The target was a YqgF/RNase H-like domain-containing protein from Prochlorococcus. Its site consisted mostly of loops: a long hydrophobic stretch rich in prolines and aromatic rings, and a shorter segment bearing lysines, with a few helical residues alongside.

Target sequence: MSLYISIDPGMKKCGLLLADMQSGEVIEAGVASLNKFSDLVSQWNEDHEITKIIIGNGTNCKYIENKLKRNNSFNINYVNERGSTLRARFRYWEIWPPNYFIRWLPKEILFPPANLDAIVALILLEDFLKYRLIWPSKVNIKTWP

The starting design, a helical minibinder of 77 residues: DIIEILIEITEIIIILIKENLRYLDDYFEDEKENMDPRDRDYYYRELERYYYYSRYFLKEVIRDLRIILIILEIIAA

Here is the predicted structure of the unmutated complex.
Amino acid sequence: MSLYISIDPGMKKCGLLLADMQSGEVIEAGVASLNKFSDLVSQWNEDHEITKIIIGNGTNCKYIENKLKRNNSFNINYVNERGSTLRARFRYWEIWPPNYFIRWLPKEILFPPANLDAIVALILLEDFLKYRLIWPSKVNIKTWP
Amino acid sequence: DIIEILIEITEIIIILIKENLRYLDDYFEDEKENMDPRDRDYYYRELERYYYYSRYFLKEVIRDLRIILIILEIIAA
């Protein structure tokens, strides 16, 4: 099992995503506060020895890295965040198509009902890998306290 | 009756588009607060441009749908 974590850094919260490289599937994804994200990452590492962590190279990425280094020696790579918000909107609709009654509208103007930070984390990991991951229907976007 | 069904569908579409506008407004405000002030220009400007354009377009769609709804209600009367 080869597990990767992707992190979309932010000033108040970050998007988190855990994926299995052997199956090519997303395992868990959501949004966590800056106070809680390191605990979640540590929990994932205890449960499933983490092979690599991907971090977006934009907002607050150094703080995120420093907080992760306190307890663990992770293999960290950075990825360019440019244009990720627009791509996250389109990627969301690929995973969860819009409501049938509004699907006729251009996807460029539709905004998803979910926090996109988790999908940005997906985009960052997919950019690193150069291929798309599968998002199983059983996996929903979480918000951790 | 067909006209009543069309009225109901139009109302549902308006509700869904209004929800979409709320999601857009919430996300724009949340991103502004979550963004590093030093990382302002290219990312923030892209976000702001899409926000205003999308918001304007969706409001115009709602206006057009409300006109259609009025016409349908007149026909049903």

All structures were computed, so every effect on binding is a prediction rather than a measurement. Each mutant was made from the best binder so far, the reference, and compared with it.

The first mutant combined Ile9 to Phe, Asn20 to Met, Glu33 to Ile and Phe57 to Val, and its predicted affinity fell far below the reference. In the binder's first helix, Ile9 had rested on target Phe101, Asn20 had hydrogen-bonded to the backbone of target Phe111, and Glu33 had paired with target Lys12. In its second helix, Phe57 had lain against target Ile109. The mutant could not be placed reliably, and no single mutation could be blamed.

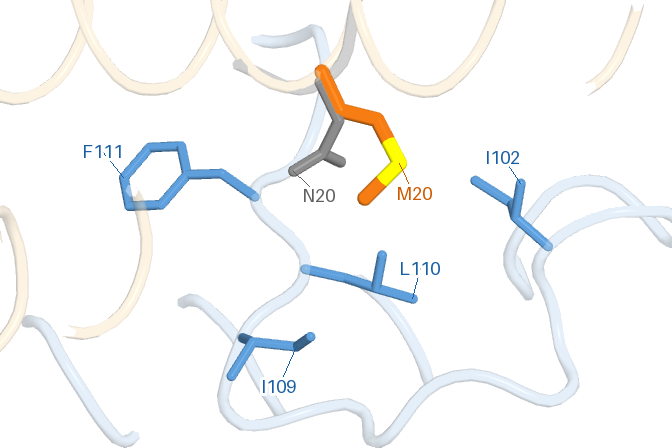
Asn20 to Met, laid onto the earlier pose near target Leu110 and Phe111, with the old side chain gray, the new one orange and target residues blue. The close-ups each come from a single predicted structure, whose polar contacts are dashed; the text counts only contacts that most of the models share.

In terms of modelled binding, Ile13 to Gln, Glu29 to Arg, Asn34 to Asp and Phe57 to Tyr together were a large step backward. Binder Asn34, at the end of the first helix, had hydrogen-bonded to the target backbone from Met11 to Lys13. Aspartate lacks its side-chain donor, but without a dependable pose the cause stayed open.

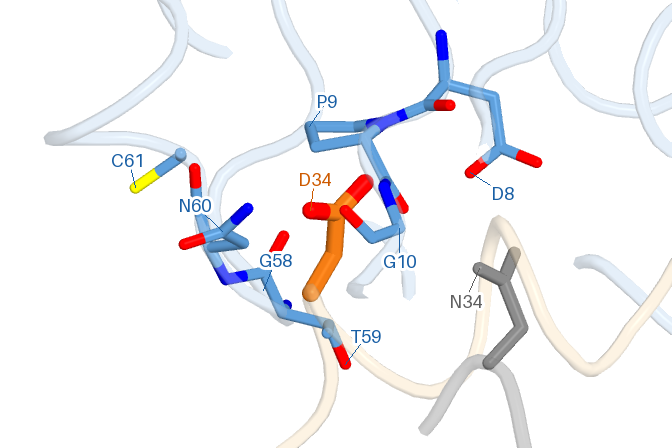
Asn34 to Asp, laid onto the earlier pose, with target Asp8, Gly10 and Thr59.

The Tyr27 to Leu mutant was predicted to bind far less strongly. From the first helix, the tyrosine had reached target Thr85, Phe111 and Leu116. No convincing complex formed with leucine, suggesting that a shorter aliphatic group could not replace the broad ring.

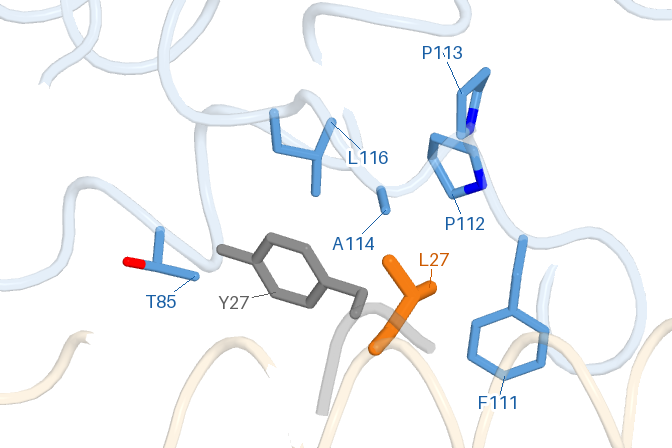
Tyr27 to Leu, with target Thr85, Phe111 and Leu116.

Tyr43 to Gln, placed in the reference's second helix, left computed binding about where it was. The hydrogen bond to target Thr85 disappeared, and glutamine found no lasting partner, so that bond appeared dispensable.

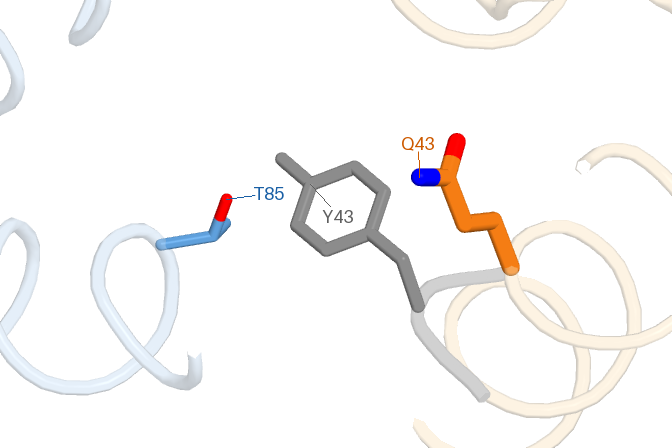
Tyr43 to Gln, with target Thr85.

For Tyr43 to Glu, the predicted result was near parity with the reference. Glutamate also gave up target Thr85 and only grazed target Thr59. The position apparently tolerated a charge, but neither replacement was kept.

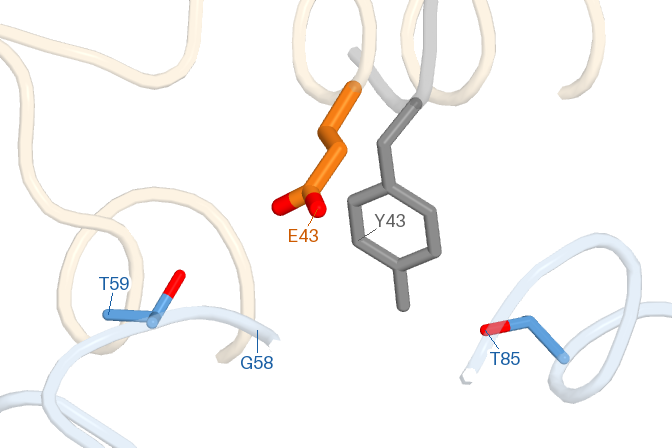
Tyr43 to Glu, with target Gly58, Thr59 and Thr85.

The Ile13 to Met mutant was modelled as about as good a binder as the reference. Isoleucine had only brushed target Phe101, Ile102 and Trp104, whereas the longer methionine settled against both rings. The added packing brought no clear benefit, and the starting design remained the reference.

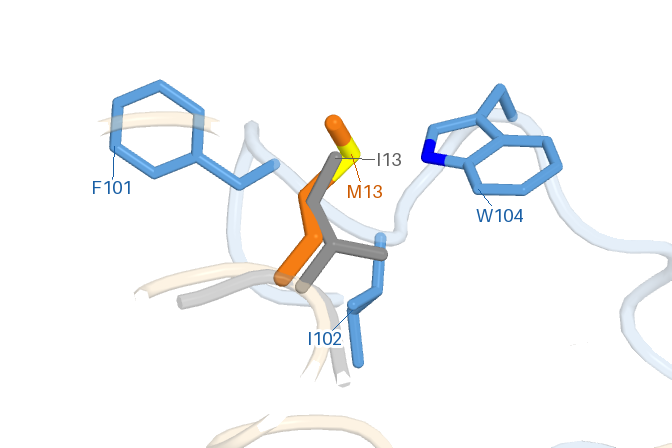
Ile13 to Met, with target Phe101, Ile102 and Trp104.

With Phe57 to Tyr alone, predicted affinity improved. The ring kept its contact with target Ile109 and added target Pro106, and aromatic rings often sit well against proline. Binder Phe57 had also reached that proline in the neutral mutants, however, so this contact was at best a partial explanation. The mutant became the reference.

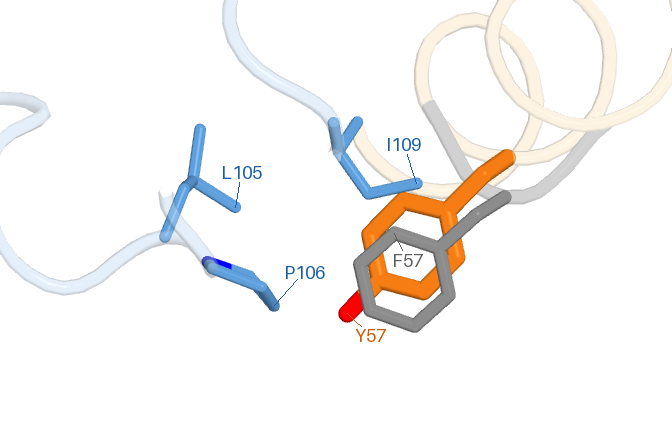
Phe57 to Tyr, with target Leu105, Pro106 and Ile109.

For computed binding, Glu33 to Thr, Met35 to Arg, Tyr57 to Gly and Leu58 to Met were a step backward. Arg35, in the binder's loop, gained a salt bridge to target Asp8, while binder Thr33 replaced the salt bridge to target Lys12 with a hydrogen bond. Binder Met58 still met target Ile109, but glycine gave up nearly all the ring's packing on target Pro106 and Ile109. That loss may have outweighed the new polar contacts.

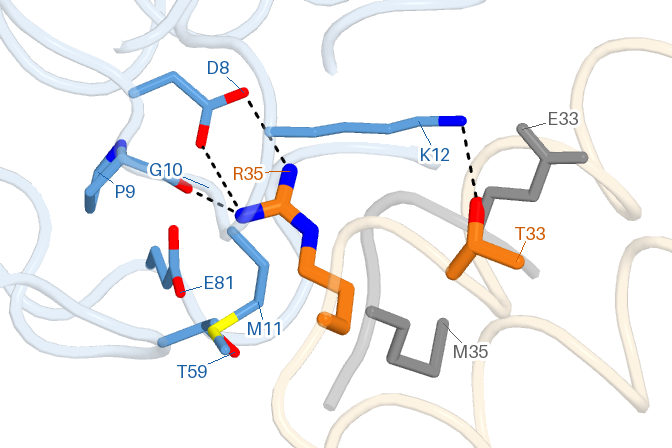
Met35 to Arg and Glu33 to Thr, with target Asp8, Pro9 and Lys12.

The mutant carrying Ile9 to Leu, Leu16 to Val, Asp30 to Thr and Tyr43 to Asp was expected to bind less strongly. Binder Leu9 scarcely reached target Phe101, and the shorter Val16 kept target Ile102 but lost Asn99 and Phe101. Binder Asp30's salt bridge to target Lys13 also went, although binder Glu31 took it over. Since position 43 had tolerated other changes, thinner packing around target Phe101 was a plausible cause.

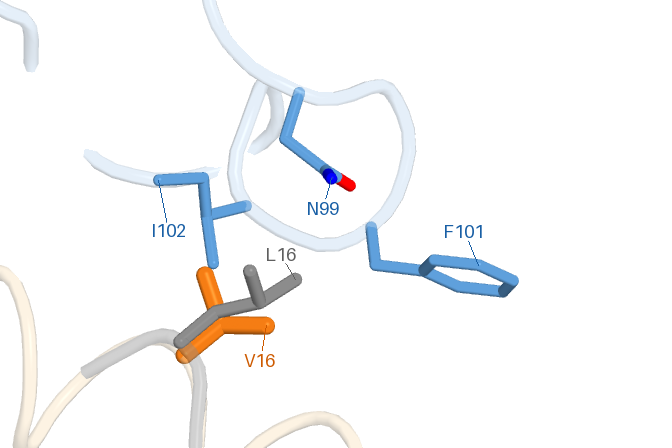
Leu16 to Val, with target Asn99, Phe101 and Ile102.

Ile13 to Gln, Asn20 to Gln, Tyr23 to Arg and Tyr50 to Glu, introduced together, left predicted binding essentially unchanged. Binder Gln13 added a hydrogen bond to the backbone of target Phe101, and binder Gln20 preserved the one to target Phe111. The arginine lay along target Phe111, Pro112 and Pro113, while the glutamate formed a salt bridge with target Arg89, which tyrosine had hardly reached. Binder Leu16 lost target Phe101, perhaps offsetting these gains, and the set was not kept.

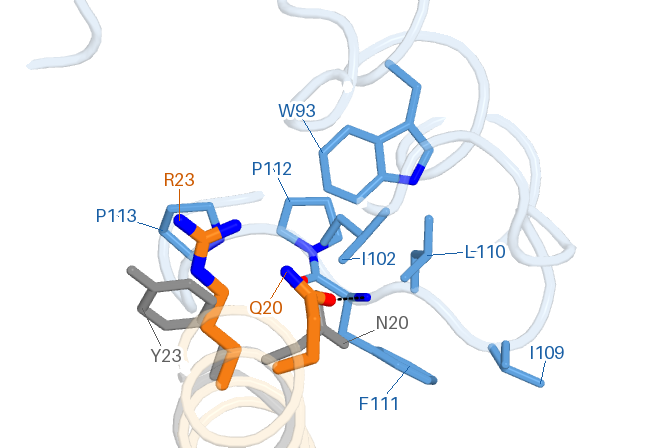
Asn20 to Gln and Tyr23 to Arg, with target Ile102 and Leu110 through Pro113.

For Leu24 to Met, Asn34 to Tyr, Tyr53 to Val and Tyr57 to Met, the computed result was a loss of binding relative to the reference. Binder Met24 still met target Phe111. The bulky Tyr34, however, exchanged the binder's hydrogen-bond network along target Met11 to Lys13 for contact with Lys12 alone. In the binder's second helix, Val53 lost target Ile109 and Met57 lost target Pro106. Either region could have contributed.

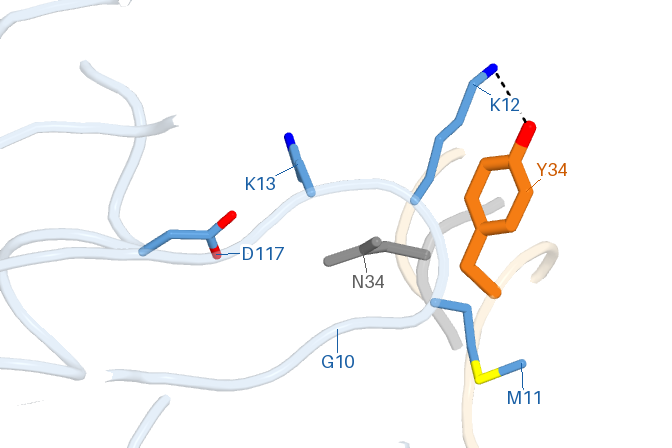
Asn34 to Tyr, with target Gly10 through Lys13.

The Tyr23 to Asn mutant was predicted to be roughly as good a binder as the reference. The small amide, in the first helix, kept the ring's contacts with target Pro112 and Pro113 and also touched target Phe111. An aromatic group seemed unnecessary here, but the reference stayed unchanged.

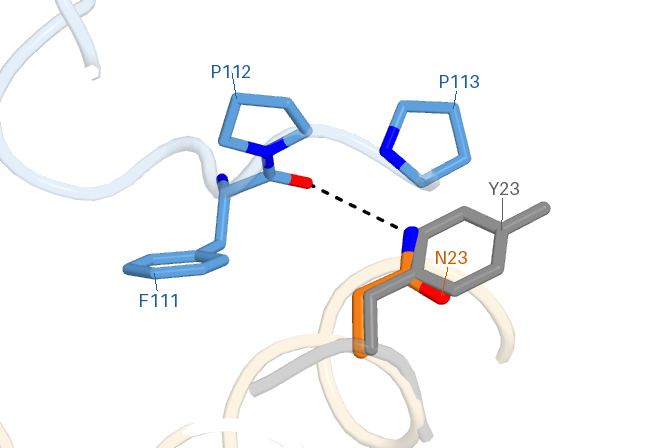
Tyr23 to Asn, with target Phe111, Pro112 and Pro113.

With Asn20 to Asp, Glu31 to Arg, Tyr50 to Phe and Val61 to Leu, predicted affinity diminished sharply. Binder Asn20 had hydrogen-bonded to the backbone of target Phe111, and aspartate would put a charge beside that hydrophobic loop. Binder Val61 had rested on target Leu105, where leucine might fit differently. Both ideas remained conjecture, since no trustworthy pose emerged.

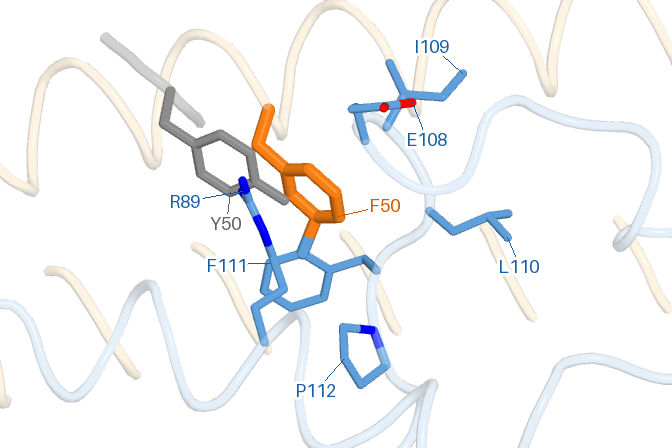
Tyr50 to Phe, with target Arg89, Ile109 and Phe111.

In terms of predicted binding, Ile13 to Gln, Ile17 to Val, Tyr23 to Asn and Tyr50 to Glu were an improvement over the reference. Binder Gln13 and Asn23 hydrogen-bonded to the backbone of target Phe101 and Phe111, respectively, where their predecessors had only packed. Binder Val17 met target Ile102 instead of Leu105, and binder Glu50 again paired with target Arg89. The binder's unchanged Asn20 also gained a bond to the backbone of target Ile109. Amides plausibly suited the exposed peptide groups of this loop, and all four mutations passed into the new reference.

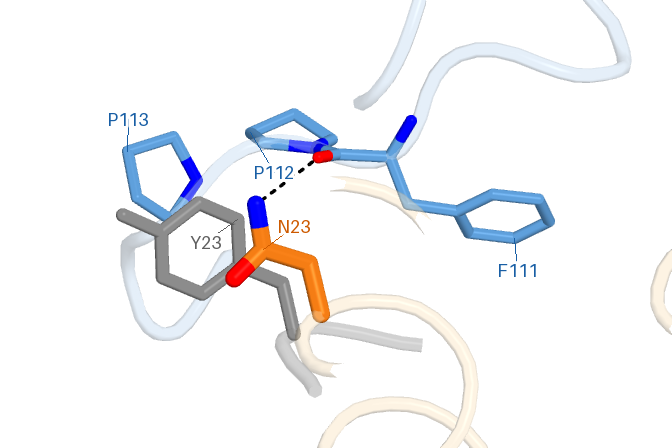
Tyr23 to Asn, beside target Phe111, Pro112 and Pro113.

The Asn34 to Asp mutant was expected to bind about as strongly as this reference. It traded the hydrogen bonds along the backbone of target Met11 to Lys13 for a salt bridge with Lys13, close to the like charge of target Asp117. The exchange seemed roughly even, which argued against this mutation alone causing the second mutant's collapse. The binder kept Asn34.

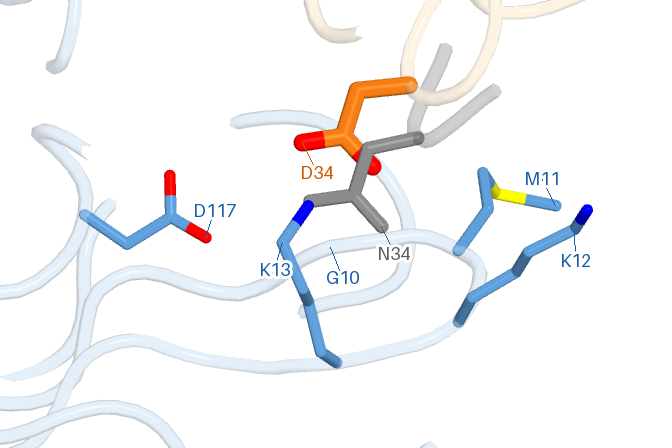
Asn34 to Asp, with target Met11, Lys12, Lys13 and Asp117.

Asn20 to Gln, Asn23 to Tyr, Met35 to Leu and Tyr53 to Phe, placed in the reference, shifted modelled binding very unfavorably. Binder Gln20 kept the bond to the backbone of target Phe111 but lost that to Ile109, and binder Tyr23 packed without hydrogen bonding. Binder Phe53 only skimmed target Ile109, while position 35 remained peripheral. Binder Leu16 and Val17 also lost target Phe101 and Ile102, respectively. Glutamine had been tolerated at position 20 earlier, so the damage probably arose from the combination.

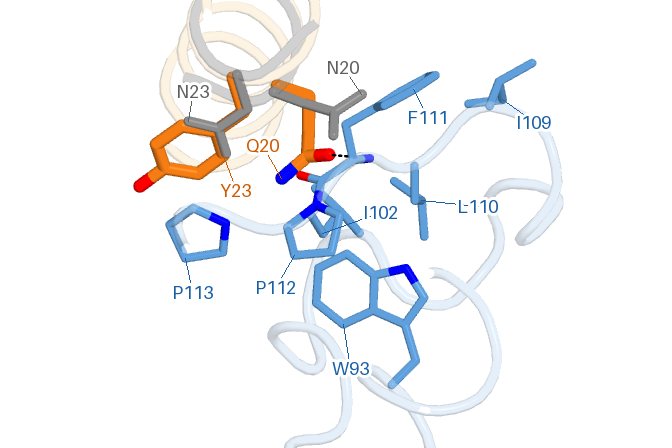
Asn20 to Gln and Asn23 to Tyr, with target Ile102 and Ile109 through Pro113.

For Asn23 to Tyr alone, the predicted result was a loss of binding relative to the reference. Tyrosine still covered target Phe111, Pro112 and Pro113 but lacked the hydrogen bond to the Phe111 backbone. Asparagine had been neutral earlier, when it made no such bond, so its advantage apparently depended on the surrounding binder residues letting that bond form.

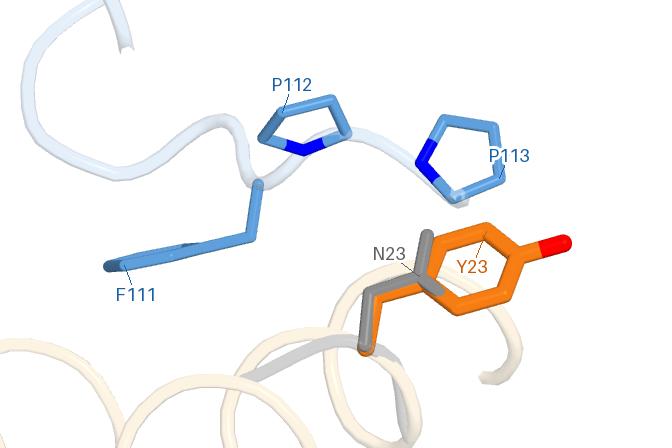
Asn23 to Tyr, with target Phe111, Pro112 and Pro113.

The best design overall carried Ile13 to Gln, Ile17 to Val, Tyr23 to Asn, Tyr50 to Glu and Phe57 to Tyr. It was predicted to bind far better than the starting design, with a confidently modelled interface.

Final sequence: DIIEILIEITEIQIILVKENLRNLDDYFEDEKENMDPRDRDYYYRELEREYYYSRYYLKEVIRDLRIILIILEIIAA

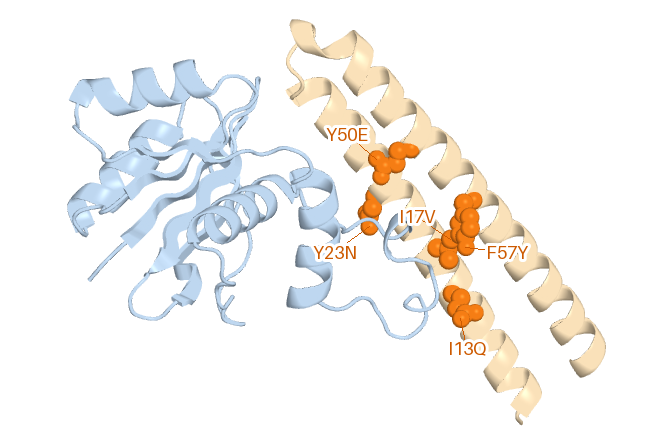
The whole final complex, with the target pale blue, the binder pale orange and side chains that differ from the start as orange spheres.

The predictions favored a binder that covered the target's hydrophobic loop while hydrogen-bonding to its backbone. On the first helix, that meant a large ring at position 27 against target Thr85, Phe111 and Leu116, and small amides at 20 and 23 for the backbone of target Ile109 and Phe111. Binder Ile9, Ile12 and Leu16 supplied aliphatic packing around target Phe101. On the second helix, tyrosine was favored at 57, over target Pro106 and Ile109, supported by binder Tyr53 and Leu58. Binder Gln13, Val17 and Glu50, the last facing target Arg89, belonged to the favored combination, though none was tested alone.

Binder position 43 was permissive, and 34 accepted either asparagine or aspartate. The clearest things to avoid were leucine at 27 and, once asparagine could reach the target backbone, tyrosine at 23. The combined mutants argued more tentatively against shortening binder Leu16, removing the ring at 57 or giving up the amide at 20.